Researcher: A helical tyrosine with arginines nearby marks this site on a bacterial DUF5615 domain-containing protein, the target for a 65-residue minibinder.

The target sequence is: MLSLYFDEDSMDQALIIALRARGVDVISAADAEMLGVSDLEQLDYAKSQKRVLFSFNRRDFYRLHGQYLAKGKSHQGIILAKQQRYSIGQQLRQVLEVLNSKSEATMINNIVFLS

The starting binder is: QENEEILKAIYEHKALMTPEQAKDFNFEEFEEFLEEFEDEFDEEEKKLRKKLAKKFKKKVKKYQQ

Co-folded model of the target and the binder:
Amino acid sequence: MLSLYFDEDSMDQALIIALRARGVDVISAADAEMLGVSDLEQLDYAKSQKRVLFSFNRRDFYRLHGQYLAKGKSHQGIILAKQQRYSIGQQLRQVLEVLNSKSEATMINNIVFLS
Amino acid sequence: QENEEILKAIYEHKALMTPEQAKDFNFEEFEEFLEEFEDEFDEEEKKLRKKLAKKFKKKVKKYQQ
């Protein structure tokens, strides 16, 4: 099962707790002592830990994803979600569906957009 | 421009998907996501995206047959 890193702007404690209760390996920017660190540094950190980055910051990480691809730079995968659009239970189900359908290999350099 | 490089890189990477990956690929969701950022594109970038999307859609449909 994929491991997750929640970036600083996306540390929804209720969602993190719910994922951990389902056995998902989740760390946040706070857990990793990455507060105040750039989006680029967080993405590279998540790669170093073999974790897929989760964020509500769709615009910034979409651009980083495109920049990495254009430069031939690698990342461990990105999941982008919509903030305040869904209940915690709905968001949990969306994330679990990705984790159950994707492997580490298929997530490398990939981005998943939750609707 | 930077947006043109990003768009080309994203579509080129998605075009490398295998037929198995394409089986469950939702082209409309992917396009809706990219449309979220069109306010940042000039007219040439919008034209480029439409061209890339058309070419990519043909490839996805071929794999889903």

Modeller: All structures and outcomes here are computed, and none has been checked by experiment. That tyrosine is target Tyr62, and binder Ile10, Phe33, Leu34 and Phe37 gather around it. Binder helix 1 follows the target from there to Ala70, while acidic side chains on helix 3 pair with target Arg58, Arg59 and Arg63. Each mutant is compared with the template, the best design so far.

Researcher: What happens with Ile6 to Leu, Phe33 to Tyr and Phe37 to Ile?

Modeller: Predicted affinity is lower. In the template, Ile6 on helix 1 lies against target Gly66 and Gln67, and both helix 3 phenylalanines meet target Arg58 and Tyr62. The mutant cannot be placed reliably, so no single mutation can be blamed.

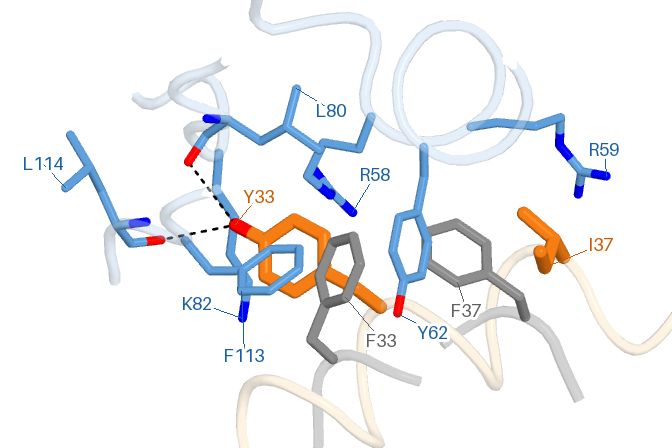
Phe33 to Tyr and Phe37 to Ile, with old side chains gray, new ones orange and target residues, including Arg58, Tyr62 and Phe113, blue. Each close-up shows one of several predicted models, with close polar atoms joined by dashes; the discussion ignores those that don't recur across predictions.

Researcher: And His13 to Asn, Glu36 to Leu and Glu40 to Val?

Modeller: They are predicted to weaken binding greatly. Binder His13 normally touches target Leu69 and Asn109, while the glutamates pair with the three target arginines. Removing two negative charges there is a plausible cost, though the new arrangement is uncertain.

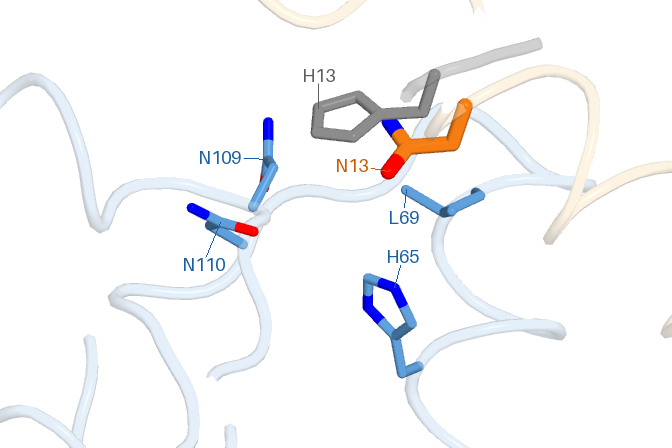
His13 to Asn beside target Leu69 and Asn109.

Researcher: What about Ile6 to Phe, Ala9 to Arg and Asp39 to Ala?

Modeller: Predicted affinity is much lower, with no dependable structure. Larger side chains may crowd helix 1 where it meets target Gly66, Leu69 and Ala70, and alanine cannot keep Asp39's salt bridge to target Arg59.

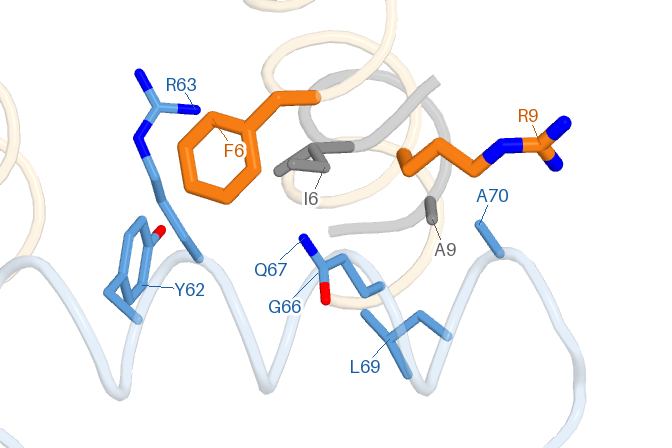
Ile6 to Phe and Ala9 to Arg near target Gly66, Gln67, Leu69 and Ala70.

Researcher: How do Ala9 to Phe, Glu29 to Thr and Glu40 to Trp fare?

Modeller: They are predicted to destabilize the complex severely. Binder Glu29 only grazes target Ser115, but Glu40 pairs with target Arg59 and Arg63. Losing that charge, or putting a ring in Ala9's small space, could matter; the mutant's contacts are unresolved.

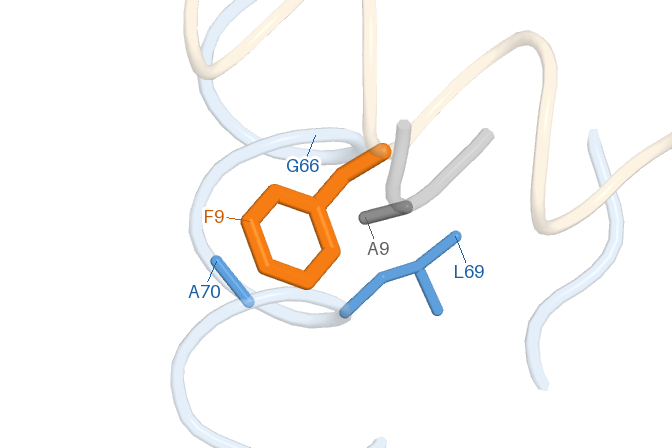
Ala9 to Phe with target Gly66, Leu69 and Ala70.

Researcher: Suppose Ala9 to Phe comes with Lys14 to Arg and Glu36 to Arg?

Modeller: Predicted affinity again falls sharply, and no trustworthy placement emerges. Binder Lys14 hardly reaches target Asn110 and Ile111, whereas Glu36 pairs with target Arg58, which an arginine would probably repel. Ala9 to Phe still has no separate test.

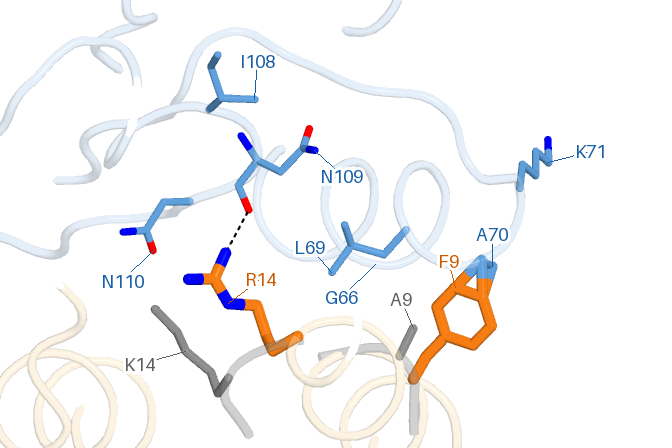
Ala9 to Phe and Lys14 to Arg near target Leu69, Ala70 and Asn110.

Researcher: What of Ala9 to Leu, Ile10 to Asn and Leu34 to Met?

Modeller: This mutant is predicted to weaken binding. Binder Ile10 and Leu34 both rest on target Tyr62 in the template. Polar asparagine may suit that ring poorly, but without a reliable structure this remains an inference.

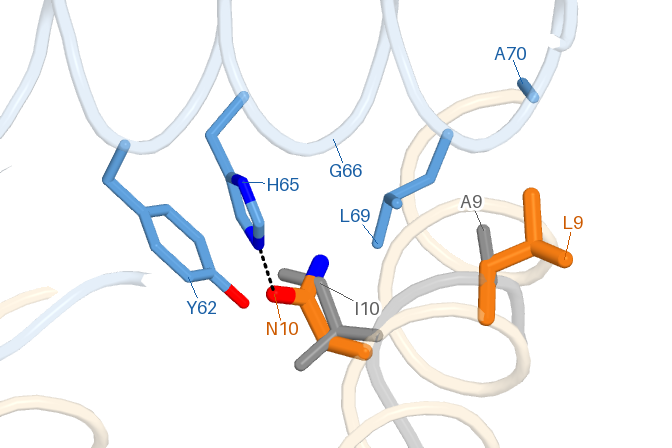
Ile10 to Asn and Ala9 to Leu with target Tyr62, His65 and Leu69.

Researcher: And Ile10 to Val alone?

Modeller: Predicted affinity is essentially unchanged, and the template stays. One carbon shorter, valine keeps target Tyr62 but lets go of His65 and Gly66, while binder Glu36 gains a backbone hydrogen bond to target Arg59. The lost contacts may be dispensable, or offset by that bond.

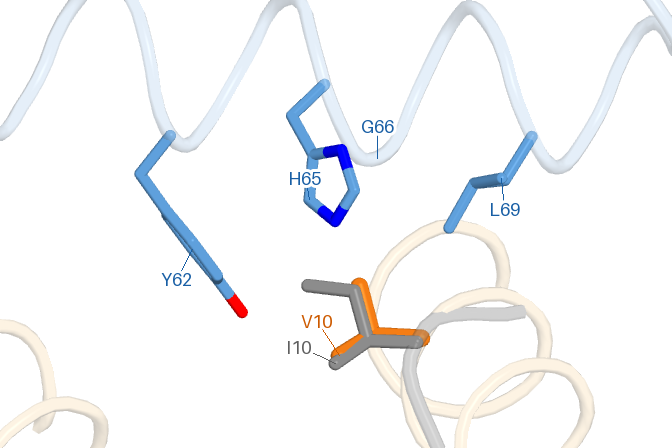
Ile10 to Val beside target Tyr62, His65 and Gly66.

Researcher: What does Gln1 to Ser do?

Modeller: It is predicted to strengthen binding, and this mutant becomes the template. Neither residue at the binder's tip holds on to the target. Elsewhere, binder Glu2 gains a salt bridge to target Arg63, and binder His13 a hydrogen bond to the backbone of target Asn109. The effect seems indirect, and the contacts do not show how serine produces it.

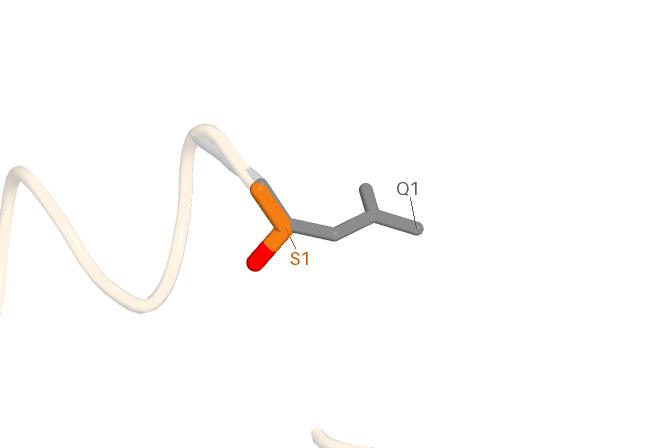
Gln1 to Ser, with no target residue near enough to draw.

Researcher: How about Asp24 to Glu, Glu29 to Lys and Phe56 to Tyr?

Modeller: Predicted affinity is far lower. Binder Asp24 on helix 2 and Phe56 on helix 4 have no lasting target contacts, and Glu29 merely brushes target Phe113 and Ser115. With the mutant's position uncertain, the contacts leave this loss unexplained.

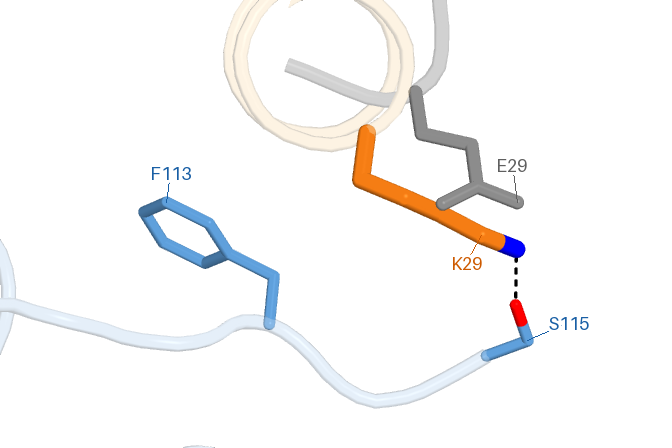
Glu29 to Lys near target Phe113 and Ser115.

Researcher: What about His13 to Lys by itself?

Modeller: That is predicted to destabilize the complex greatly. Lysine still lies against target Leu69 and Asn109 but lacks the hydrogen bond to the Asn109 backbone, and binder Ile6 loses touch with target Arg63. Histidine's compact ring probably supplies a geometry that a flexible, charged chain cannot.

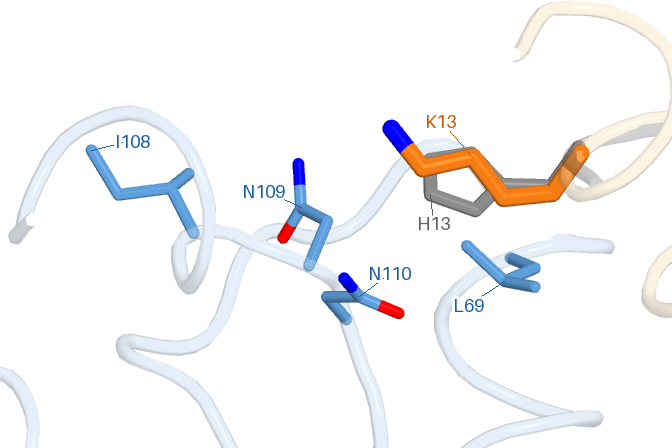
His13 to Lys with target Leu69, Asn109 and Asn110.

Researcher: And Leu34 to Val, Glu36 to Arg and Phe37 to Arg, all on helix 3?

Modeller: Much weaker binding is predicted. The original residues cover target Tyr62 and engage target Arg58 and Arg59. Two new positive charges facing those arginines suggest repulsion, although no reliable structure shows it.

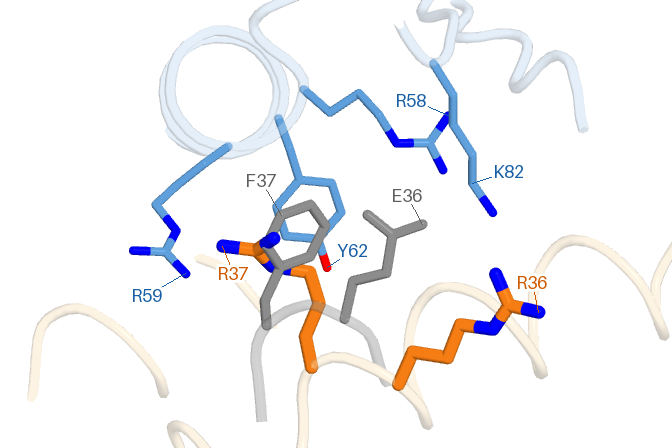
Phe37 to Arg and Glu36 to Arg near target Arg58, Arg59, Tyr62 and Lys82.

Researcher: What comes of Ile6 to Leu, Lys14 to Tyr and Asp39 to Glu?

Modeller: Predicted affinity drops steeply. Binder Tyr14 trades a hydrogen bond to target Asn110 for bonds to target His65 and the Ile111 backbone, while binder His13 picks up Asn110. However, Leu6 misses target Tyr62, and Glu39 loses the salt bridge to target Arg59. Binder Glu2 and Ile10 also release target Arg63 and His65, respectively. The extra hydrogen bonds apparently cannot repay the lost packing and charge pairing.

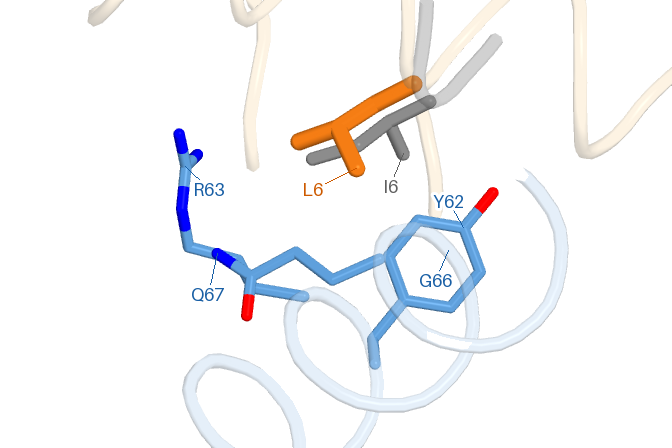
Ile6 to Leu with target Tyr62, Arg63, Gly66 and Gln67.

Researcher: How do Glu29 to Arg, Phe30 to Pro and Phe37 to Tyr compare?

Modeller: They are predicted to weaken binding substantially, and the binding geometry is unclear. Binder Phe30 normally leans on target Phe113. Proline removes that aromatic ring and a backbone hydrogen bond donor, so it may distort helix 3, though the other mutations could contribute.

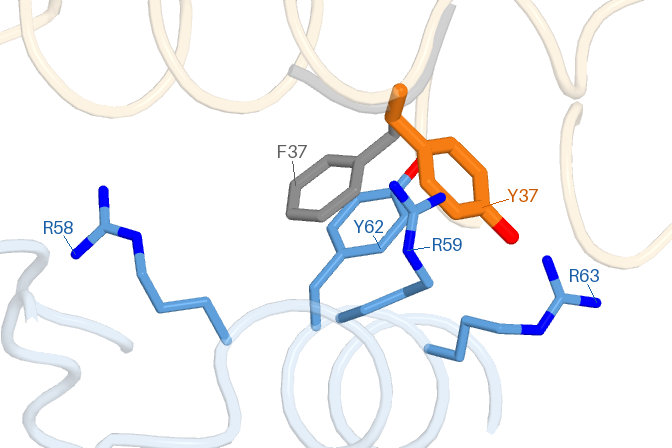
Phe37 to Tyr, overlaid on the template's pose, near target Arg58, Arg59 and Tyr62.

Researcher: What about Asp24 to Glu, Glu29 to Lys and Phe37 to Ile?

Modeller: These are predicted to stabilize the complex, and all three enter the template. The longer Glu24 forms a salt bridge and a backbone hydrogen bond with target Lys102. Lys29 lies along target Phe113 and hydrogen bonds to Ser115, while Ile37 keeps target Arg59 and Tyr62 but leaves Arg58.

Binder Phe30 also gains target Tyr62, and binder Glu36 gains target Lys82, although the links from binder Glu2, His13 and Phe33 to target Arg63, the Asn109 backbone and Leu80, respectively, disappear. The first two mutations also accompany Phe56 to Tyr in an unfavorable mutant, so that tyrosine may hurt, Ile37 may help, or both.

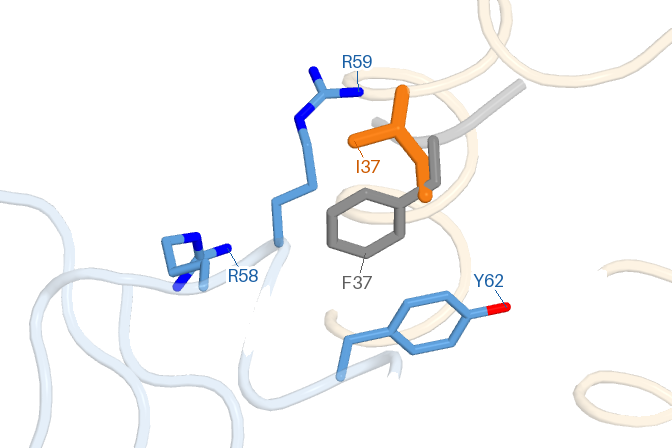
Phe37 to Ile beside target Arg58, Arg59 and Tyr62.

Researcher: And His13 to Gln, Lys29 to Tyr and Asp39 to Glu?

Modeller: Predicted affinity is much lower, with no settled placement. Binder Asp39 now scarcely meets target Arg59, so the likelier costs are replacing His13, against target Leu69 and Asn109, and Lys29, against target Phe113 and Ser115.

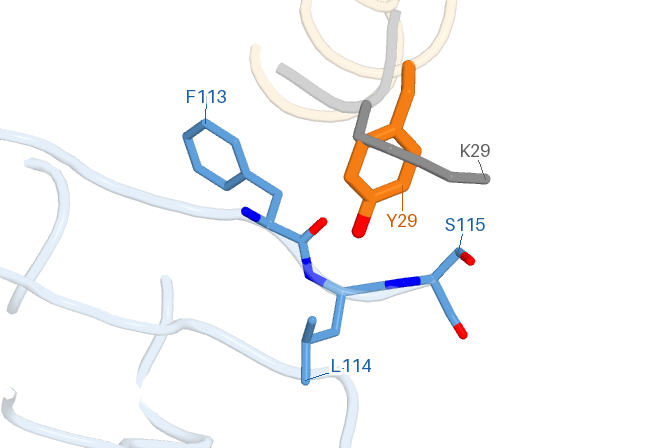
Lys29 to Tyr with target Phe113, Leu114 and Ser115.

Researcher: What does Ile6 to His do?

Modeller: A large loss of affinity is predicted. Histidine retains target Gly66 and Gln67 but gives up Tyr62 and Arg63, and binder Glu2 loses its hydrogen bond to target Gln67. A branched hydrocarbon seems to fit this surface better than a flat, polar ring.

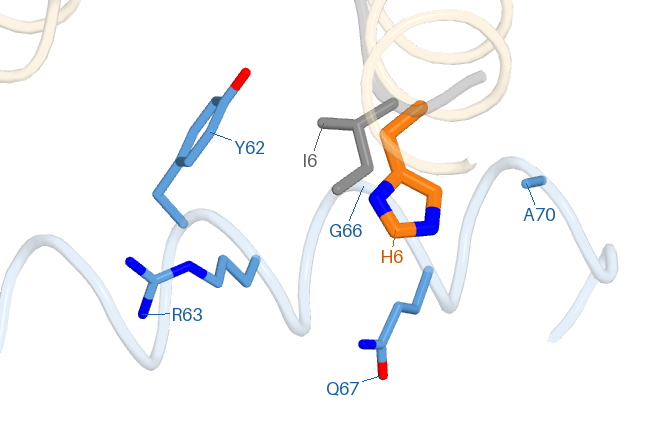
Ile6 to His near target Tyr62, Arg63, Gly66 and Gln67.

Researcher: How about Leu7 to Arg, Phe33 to Tyr and Glu36 to Trp?

Modeller: They are predicted to destabilize the complex strongly, and the binder sits differently. Trp36 spreads over target residues including Arg58, Lys82 and Phe113 and adds backbone hydrogen bonds, but the salt bridges to Arg58 and Lys82 vanish. Binder Tyr33 also loses Arg58, and Arg7 lacks leucine's faint contact with target Tyr62. A wider footprint at one position need not improve the whole interface.

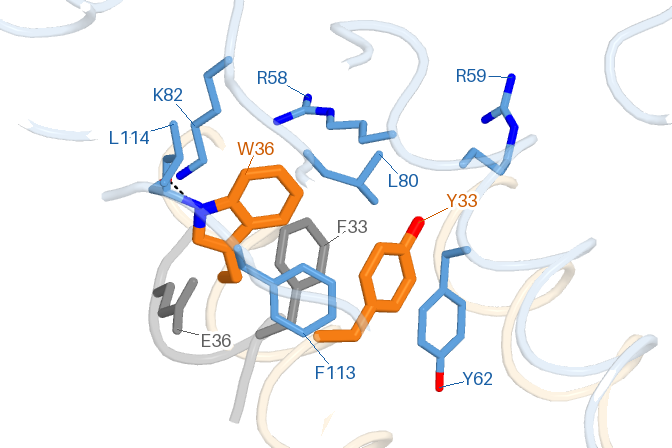
Glu36 to Trp and Phe33 to Tyr near target Arg58, Tyr62, Lys82 and Phe113, with the earlier binder overlaid on the mutant's pose.

Researcher: And Lys14 to Leu, Leu16 to Ser and Pro19 to Ala?

Modeller: Predicted affinity is much higher, making this the template. Leu14 gives up the hydrogen bond to target Asn110, Ser16 newly touches target Leu69, and position 19 on helix 2 still has no steady partner. The binder shifts: its Glu2 leaves target Gln67 to pair with Arg59, its Glu5 packs and pairs with target Arg63, and its Ile6 leaves target Tyr62 and Gly66. Better charge pairing along helix 1 may explain the gain, but no mutation can be credited individually.

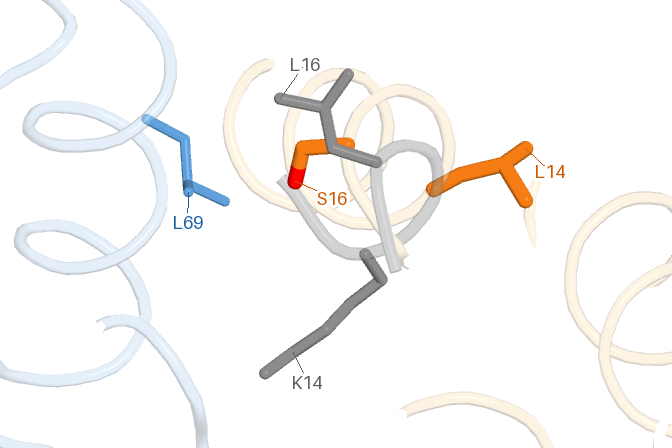
Lys14 to Leu and Leu16 to Ser near target Leu69, with the earlier binder overlaid on the mutant's pose.

Researcher: Which design is best overall?

Modeller: That one, with a confidently modelled interface and far higher predicted affinity than the start. It carries Gln1 to Ser, Lys14 to Leu, Leu16 to Ser, Pro19 to Ala, Asp24 to Glu, Glu29 to Lys and Phe37 to Ile.

Its sequence is: SENEEILKAIYEHLASMTAEQAKEFNFEKFEEFLEEIEDEFDEEEKKLRKKLAKKFKKKVKKYQQ

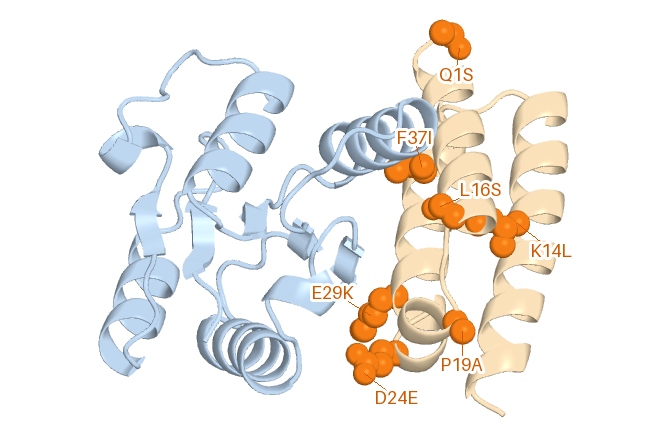
The whole final complex, with the target pale blue, the binder pale orange and side chains that differ from the start as orange spheres.

Researcher: So what does this target want from a binder?

Modeller: The predictions favor a nonpolar center bordered by acids. Binder Ala9, Ile10, Phe30 and Phe33 surround target Tyr62, with His13 adding a hydrogen bond. Binder Phe25, Phe30, Phe33 and the long chain of Lys29 cover target Phe113. Around them, binder glutamates meet the target's positive charges: Glu2 and Glu40 with Arg59, Glu5 with Arg63, Glu24 with Lys102, and Glu36 with Arg58 and Lys82.

The clearest things to avoid are histidine at binder position 6 and lysine at 13, each predicted to be very costly alone. Less certainly, since they come only in combinations, the predictions disfavor bulk at 9, proline at 30, and replacing the acids at 36 and 40 with nonpolar or positive side chains.